Recognition of a bacterial dehydratase by an antibody Fv

The target is a putative pterin-4-alpha-carbinolamine dehydratase from Flavobacteriaceae, with this sequence: MEKLSSKQIKDQMSSLEGWEFVNDGIETSFEFKNFKEAFTVMTRIAFECEAQNHHPEWSNVYNSLNIRLSTHDAKGVTEKDFTLARSIEKIIESE

The site is a glutamate-rich surface where strands meet loops and a helix. The starting binder is an antibody Fv: VH: EVQLLESGGDLIQPGGSLRLSCAASGVIFRKGSNSWVRQAPGKGLEWVSIINRTGYTSYADSVKGRFTISRDNSKNTLYLQMHSLRAEDTAVYYCARLTPRFAMYVWGKGTTVTVSS VL: DIVMTQSPSFLSASVGDRVTITCRASQGITKNFAWYQQKPGKAPKLLIQAASTLASGVPSRFSGSGSGTEFTLTISSLQPEDFATYYCQQASYYNGTFGQGTKVEIK

Structure prediction before any mutation:
């Protein structure tokens, strides 16, 4: 999977308002009502990660979820990262 | 290209209720976060409330229990429902769109609420 | 609530001067921190987000720095159009709060 160029990343980011390109990865954060809601959403995301065979660096503290996507083999951001980001956003919208 | 337009500001008596609206163009409200910020005449900025893209809301202590932020995604409109209004709620109320770092990169022109006998 | 305290509250300087405004948080905060400029009769304008990232269209004479409890806005060479009030804001997920403002006058 080829590392995307800065222009390709900028174009893809235009449809992902809640995400930022940082240090060769894309990042976002979510705040939920409580831990139960955060964990429920993380569980739904985890099943999608397994389906795509692509996994985030993420952390959760109480109701806060931070997510970072990158492709280690490419040492940067690839289309896999954006595909998973779009799936994550769909999960959030279905809440 | 993103534009926000507030409406619903009025002169109202203490104890009254008012609903402010913020219409958006160039963005889809549910895909990001929005805030209300107010500024009393001659005073600084005071954050009022936020609604994020998960629907989570938060309020300043000064308005908690009296104000409710909401959005209607089908109308792409943000609301601030205000109850039990007090003289200190007199201000220009701004609607703002937030970046992922919760910075307010687009502001409306504001709508004026005056609470006076 | 996190209290944001700006220093100074009022500042008078000459065109060309280097101006520094400091904002201190009552407790440690993230780099979700912003600076705004407001001219009389107008809505505020974003200058800096994420403590140091310059917003689109903002002149490069503006810069921001800091972390933890102390953040700084610097204007490297003050211009006549920089007459305004400046606000800091911590922008945590739950409780956004503004500093009290710093009014900058040009001598």
């Amino acid at each position: 999977m080829e590392k995307l160029s800065s222009k390709q990343i900028k174009d893809q980011m235009s449809s992902l308002e809640g995400w930022e390109f940082v240090n060769d990865g894309i990042e976002t954060s979510f705040e939920f009502k409580n831990f139960k809601e955060a964990f429920t959403v993380m569980t739904r995301i985890a099943f999608e990660c397994e389906a795509q065979n692509h996994h985030p660096e993420w952390s959760n503290v109480y109701n806060s979820l931070n997510i970072r996507l990158s492709t280690h083999d490419a040492k940067g951001v690839t289309e896999k990262d954006f595909t998973l980001a779009r799936s994550i956003e769909k999960i959030i919208e279905s809440e | 290209e993103v534009q926000l337009l507030e409406s619903g500001g009025d002169l109202i008596q203490p104890g009254g209720s008012l609903r402010l609206s913020c219409a958006a163009s160039g963005v889809i409200f549910r895909k990001g976060s929005n805030s209300w910020v107010r500024q009393a005449p001659g005073k600084g900025l005071e954050w009022v409330s936020i609604i994020n893209r998960t629907g989570y809301t938060s309020y300043a202590d000064s308005v908690k229990g009296r104000f409710t932020i909401s959005r209607d995604n089908s109308k792409n409109t943000l609301y601030l429902q205000m109850h039990s209004l007090r003289a200190e709620d007199t201000a220009v109320y701004y609607c703002a769109r937030l970046t992922p770092r919760f910075a307010m990169y687009v502001w409306g022109k504001g709508t004026t609420v005056t609470v006076s006998s | 609530d996190i209290v944001m305290t700006q220093s100074p509250s009022f500042l008078s300087a000459s065109v060309g001067d280097r101006v520094t405004i400091t904002c201190r948080a009552s407790q440690g905060i993230t780099k979700n921190f912003a600076w705004y400029q407001q001219k009389p009769g107008k809505a505020p304008k974003l200058l800096i987000q994420a403590a140091s990232t310059l917003a689109s269209g903002v002149p490069s004479r503006f810069s921001g720095s800091g972390s933890g409890t102390e953040f700084t806005l610097t204007i490297s060479s003050l211009q006549p159009e920089d007459f305004a009030t400046y606000y800091c804001q911590q922008a945590s997920y739950y409780n956004g709060t503004f500093g009290q403002g710093t009014k900058v006058e040009i001598k």

All structures and binding outcomes here come from computation, not experiment. Antibody residues carry H: or L: for the heavy or light chain and are numbered sequentially along each; unprefixed residues belong to the target.

At the start, CDR-H2 lies along the target's T28 to K33 segment, with H:R53 also reaching G18 and E89. CDR-H3 meets E17, G18 and E20, and the light chain touches E31. Each trial makes one or more swaps in the incumbent, the best design so far.

In trial 1, when H:R101→L is modeled, the complex is greatly destabilized. This CDR-H3 arginine rests against E20 and forms a salt bridge with it, whereas the leucine variant has no reliable placement. Leucine cannot pair with a carboxylate, which plausibly explains the loss.

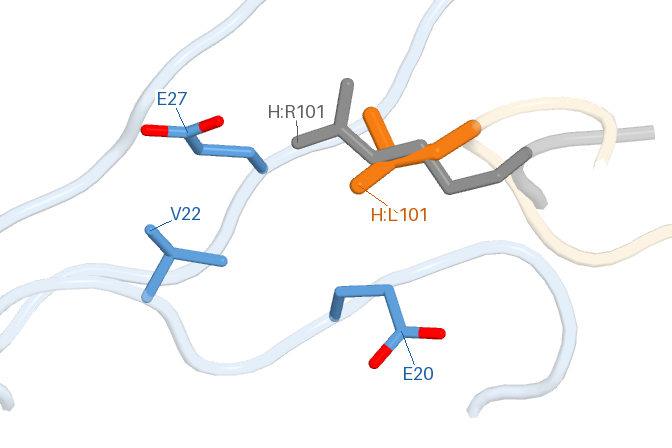
H:R101→L, with the old side chain in gray, the new one in orange and target residues E20, V22 and E27 in blue. Dashes in these pictures mark polar contacts in a single prediction; the text counts only contacts that most of the models share.

In trial 2, variant H:G55→S is predicted to bind about as well as the incumbent, and is not kept. Neither residue at this CDR-H2 position makes lasting contact with the target. Elsewhere, H:P100 picks up W19 without evident benefit.

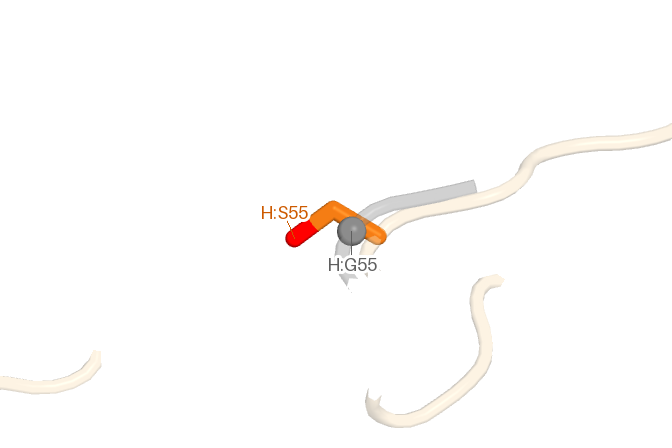
H:G55→S, with no target residue near enough to be drawn.

In trial 3, the modeled interaction of the H:P100→L variant loses much strength against the incumbent. The proline sits against G18 and E20, and with leucine no dependable complex emerges. Leucine may fit poorly here or alter the shape of CDR-H3, but there are no new contacts to judge by.

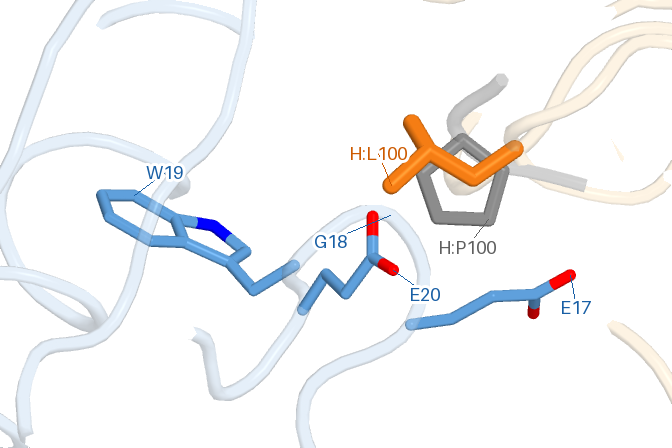
H:P100→L beside target residues E17, G18, W19 and E20.

Trial 4 tests H:N52→H, which, put simply, is predicted to make the binder stick far more tightly. In CDR-H2, the asparagine's hydrogen bond to the E31 backbone gives way to histidine packing against E31. H:P100 gains W19, and H:T54 loses I92. The flat ring may cover the strand better than the small amide, although these modest changes hardly explain so large a gain. This variant becomes the incumbent.

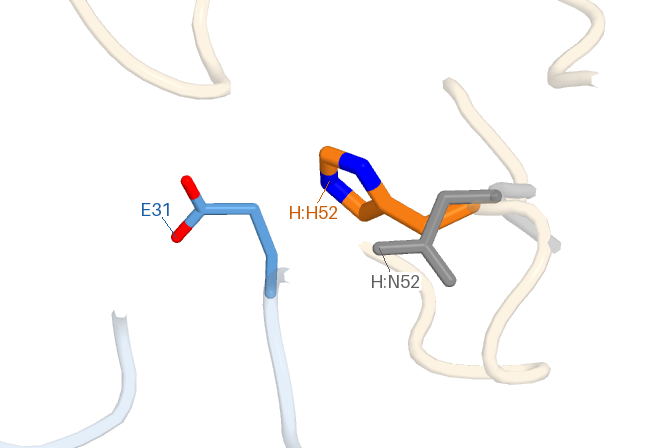
H:N52→H beside target residue E31.

In trial 5, when H:Y56→N, H:R97→G and H:R101→P are modeled together, the complex is severely destabilized. The tyrosine lies across E31, F32 and K33, while the arginines pair with E17 and E20, respectively. The variant cannot be placed with confidence. Losing both aromatic surface and positive charge is a likely cause, but the costs cannot be separated.

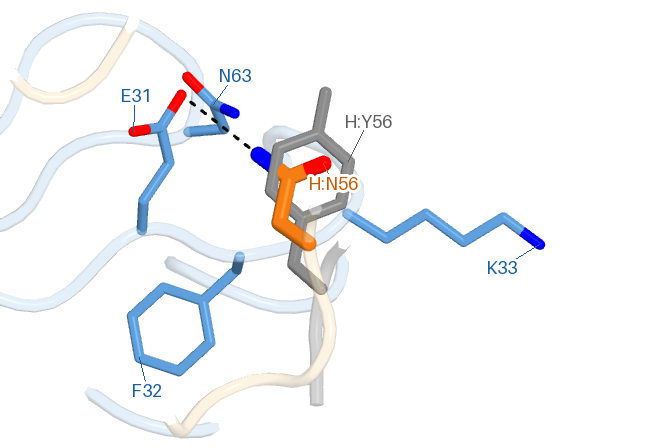
H:Y56→N beside target residues E31, F32, K33 and N63.

In trial 6, the variant with H:G32→P, H:R53→Q and H:P100→G behaves in the model as a badly compromised binder. H:R53 hydrogen-bonds to T28 and the backbones of G18 and S29, and forms a salt bridge with E89. Glutamine offers only a hydrogen bond to E89 and packing against F30 and I92. H:P32 loses the glycine's faint touch on E17, and H:G100 trades packing against G18, W19 and E20 for backbone hydrogen bonds to G18 and S29. The antibody shifts, bringing H:F102 to S29 and L:Q49 to E20 while breaking the bridge from H:R101 to E20. The new contacts apparently do not repay those lost.

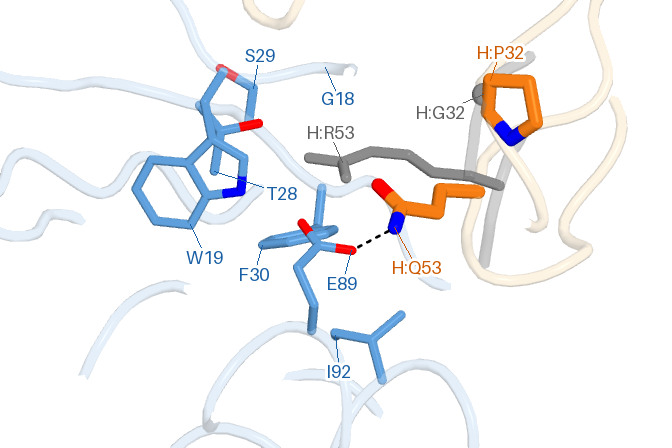
H:R53→Q and H:G32→P near target residues including G18, T28, S29, F30 and E89.

In trial 7, the computed interaction of the variant with H:I28→D, H:H52→P and H:R53→L is far weaker than the incumbent's. No trustworthy binding geometry remains. The swaps remove the histidine on E31 and the polar network of H:R53, and put an acid where isoleucine grazes the acidic E17. Any of these could contribute.

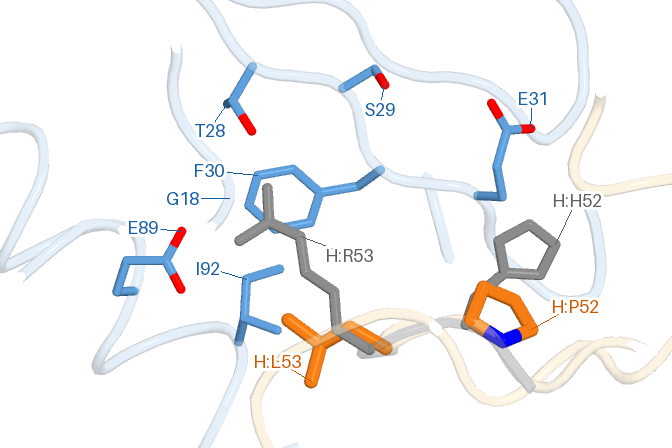
H:R53→L and H:H52→P, laid onto the earlier design's pose, near target residues including G18, F30, E31 and E89.

Trial 8 pairs H:G32→Y with H:P100→I, and the binder is expected to stick more tightly. Where glycine only brushes E17, the CDR-H1 tyrosine hydrogen-bonds to it and covers E17 and G18. Isoleucine moves the packing at H:100 from G18, W19 and E20 to E20, E27 and T28, and its backbone hydrogen-bonds to E20 and S29. H:I28 and H:K31 also close in on E17. In exchange, H:R97 loses its bridge to E17, H:R53 its bond to S29, and H:R30 its packing against E93. This trial cannot divide the credit, and both swaps enter the incumbent.

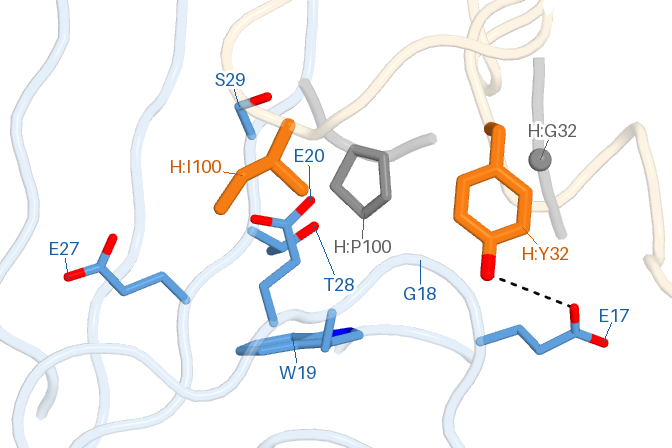
H:P100→I and H:G32→Y near target residues including E17, G18, E20, E27 and S29.

In trial 9, when H:T54→S and H:I100→P are modeled, the complex is strongly destabilized. Serine keeps the threonine's bond to the E31 backbone and its contact with F32 but, lacking the methyl group, no longer packs against F30 and E31. Proline gains W19 but gives up E27 and the backbone bond to E20. Hydrogen bonds from H:I28 and H:Y32 to E17 and from H:R53 to G18 also disappear, and new contacts by H:R30 and L:Q49 do not appear to compensate.

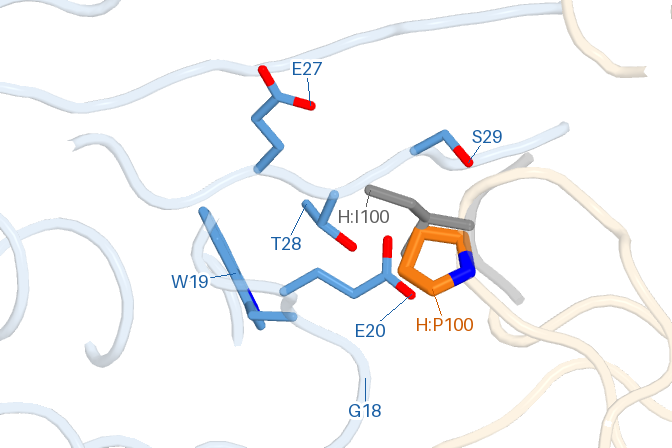
H:I100→P near target residues including W19, E20, E27, T28 and S29.

In trial 10, the variant with H:K31→F and H:Y56→N is predicted to be a much poorer binder. The CDR-H1 lysine leans on E17 and bridges to E89 and E93 on the helix, while the tyrosine covers F32 and K33. The variant finds no convincing position. Phenylalanine lacks the charge and asparagine the broad ring, so either swap may be responsible.

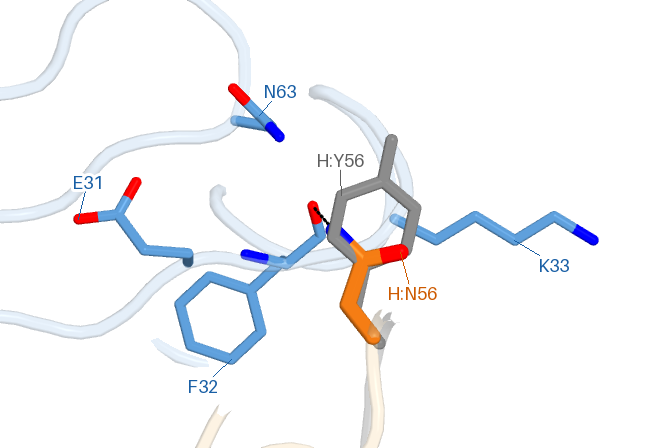
H:Y56→N with target residues E31, F32, K33 and N63.

In trial 11, the modeled interaction of the variant with H:R53→Y, H:I100→V and L:Y93→F loses a great deal of strength. Its placement is too uncertain to give contacts. L:Y93 only skims E31 and V61, and valine trims the side chain lying on the strands. Tyrosine cannot reproduce the salt bridge to E89, which makes the arginine's loss a reasonable but unproven suspect.

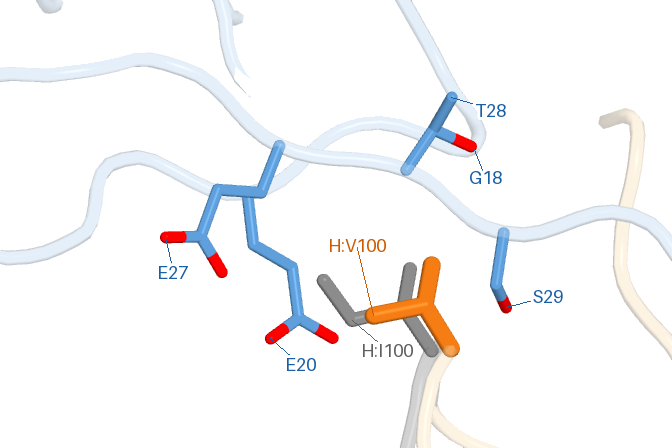
H:I100→V, laid onto the earlier design's pose, with target residues G18, E20, E27, T28 and S29.

Trial 12 combines H:R30→H, H:R53→M and H:I100→L, and the binder is predicted to stick far less tightly. The arginines pair with E93 and E89, respectively, and their largely neutral replacements probably suit this acidic helix poorly. Leucine also reshapes the side chain that meets E20, E27 and T28. No well-defined complex forms in the model.

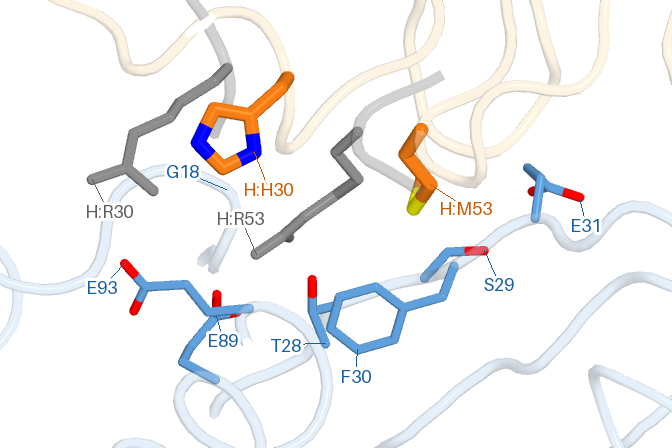
H:R53→M and H:R30→H near target residues including G18, F30, E89 and E93.

In trial 13, when H:I28→T and H:T99→K are modeled, the complex is destabilized. At H:28 in CDR-H1, packing and a backbone bond to E17 give way to a side-chain hydrogen bond. H:K99, like the threonine it replaces, scarcely reaches E20, and H:I100 loses its backbone bond to S29. The added positive charge finds no salt bridge, even on this acidic surface.

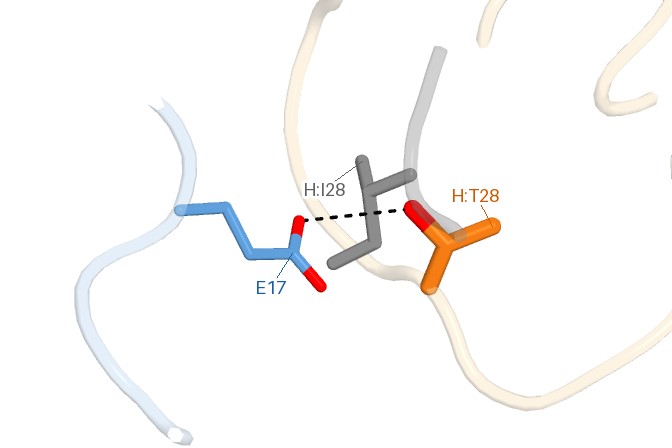
H:I28→T beside target residue E17.

In trial 14, variant H:I100→P behaves as a severely compromised binder in the prediction. This isolates one swap from trial 9. Proline again gains W19 but loses E27 and the backbone bond to E20. L:Q49 bonds to E20, and H:Y32 loses its bond to E17. Proline has no backbone NH to donate, which probably contributes. A free NH seems insufficient, however, since leucine has one and fares badly in trial 3. Side-chain shape or the neighboring residues presumably matter too.

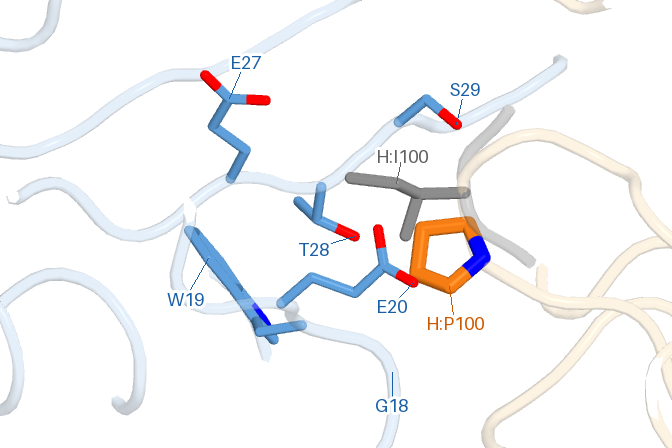
H:I100→P with target residues G18, W19, E20, E27, T28 and S29.

In trial 15, the computed interaction of the variant with H:I28→T, H:S33→N and L:Y94→G gains strength over the incumbent. This time H:T28 keeps the backbone bond to E17 while replacing the isoleucine's packing with a side-chain hydrogen bond, although H:Y32 loses its own bond to E17. Neither H:33 nor L:94 holds a stable target contact before or after. Threonine is a tempting explanation, but it also appears in trial 13, and its companions may act indirectly. All three swaps are carried forward.

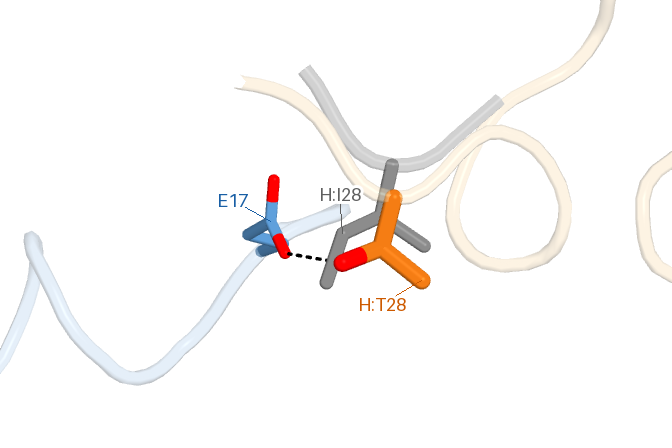
H:I28→T with target residue E17.

Trial 16 brings H:G55→S, L:A91→S and L:N95→K, and the binder is expected to stick much as before. None of these positions engages the target steadily with either residue, which fits the neutral result. The incumbent stays.

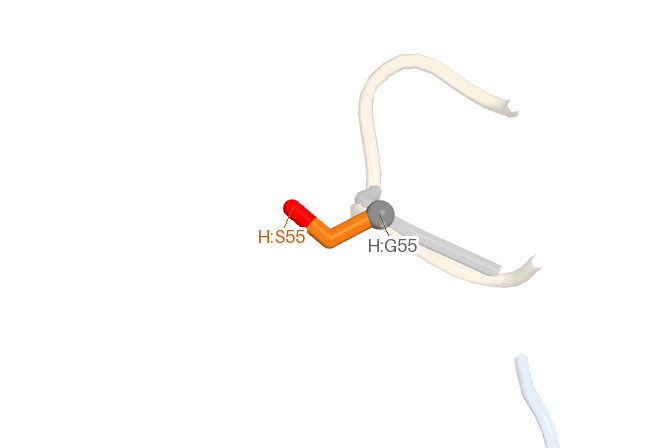
H:G55→S, with no target residue within drawing range.

In trial 17, when H:K31→N, H:T99→D and H:I100→L are modeled, the complex is destabilized. Asparagine hydrogen-bonds to E17 but forfeits the lysine's bridges to E89 and E93, and H:D99 loses a marginal contact with E20. Leucine still rests on E20 and T28, but without the E27 contact or the backbone bonds. H:T28 also releases E17. Gains elsewhere, from H:V27 to E17, H:R53 to S29 and H:R101 to E20, seem too small to offset these losses.

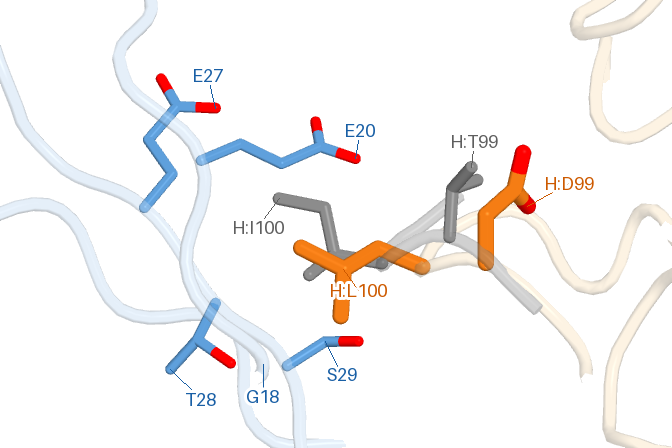
H:I100→L and H:T99→D near target residues G18, E20, E27, T28 and S29.

The best design overall is that of trial 15, which is predicted to bind far better than the start, with a confidently modeled interface. It carries H:I28→T, H:G32→Y, H:S33→N, H:N52→H, H:P100→I and L:Y94→G: VH: EVQLLESGGDLIQPGGSLRLSCAASGVTFRKYNNSWVRQAPGKGLEWVSIIHRTGYTSYADSVKGRFTISRDNSKNTLYLQMHSLRAEDTAVYYCARLTIRFAMYVWGKGTTVTVSS VL: DIVMTQSPSFLSASVGDRVTITCRASQGITKNFAWYQQKPGKAPKLLIQAASTLASGVPSRFSGSGSGTEFTLTISSLQPEDFATYYCQQASYGNGTFGQGTKVEIK

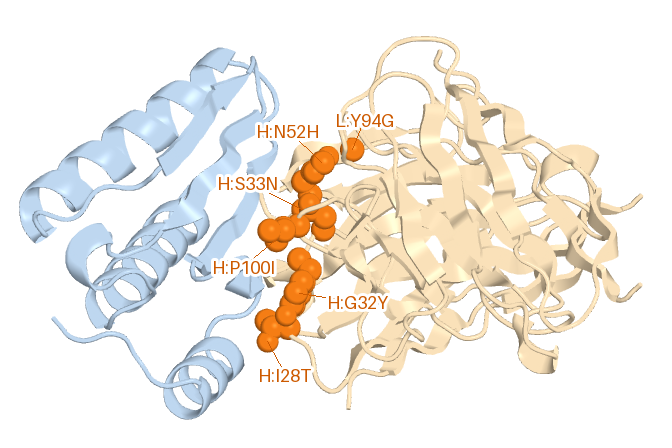
The whole final complex, with the target in pale blue, the binder in pale orange and side chains that differ from the start as orange spheres.

The predictions favor a heavy-chain interface that places positive charge directly against the target's glutamates: H:R30, H:K31 and H:R53 toward E89 and E93, and H:R101 toward the strands, where it finally pairs with E27. They also favor rings that cover the surface, with H:Y32 over E17 and G18, and H:H52, H:Y56 and H:F102 around E31. Hydrogen bonds come from H:T28 to E17 and from H:T54 to the E31 backbone, while H:I100 combines a branched hydrophobic side chain with backbone bonds to E20 and S29. Single swaps support histidine at H:52, isoleucine over proline at H:100 and arginine at H:101; the rest is inferred from contacts and combined swaps.

The predictions disfavor neutralizing the paired basic residues, especially H:R101 and H:R53, shrinking H:Y56, and putting proline or leucine at H:100. Positions H:55, L:91 and L:95 tolerate the swaps tried but offer no predicted gain.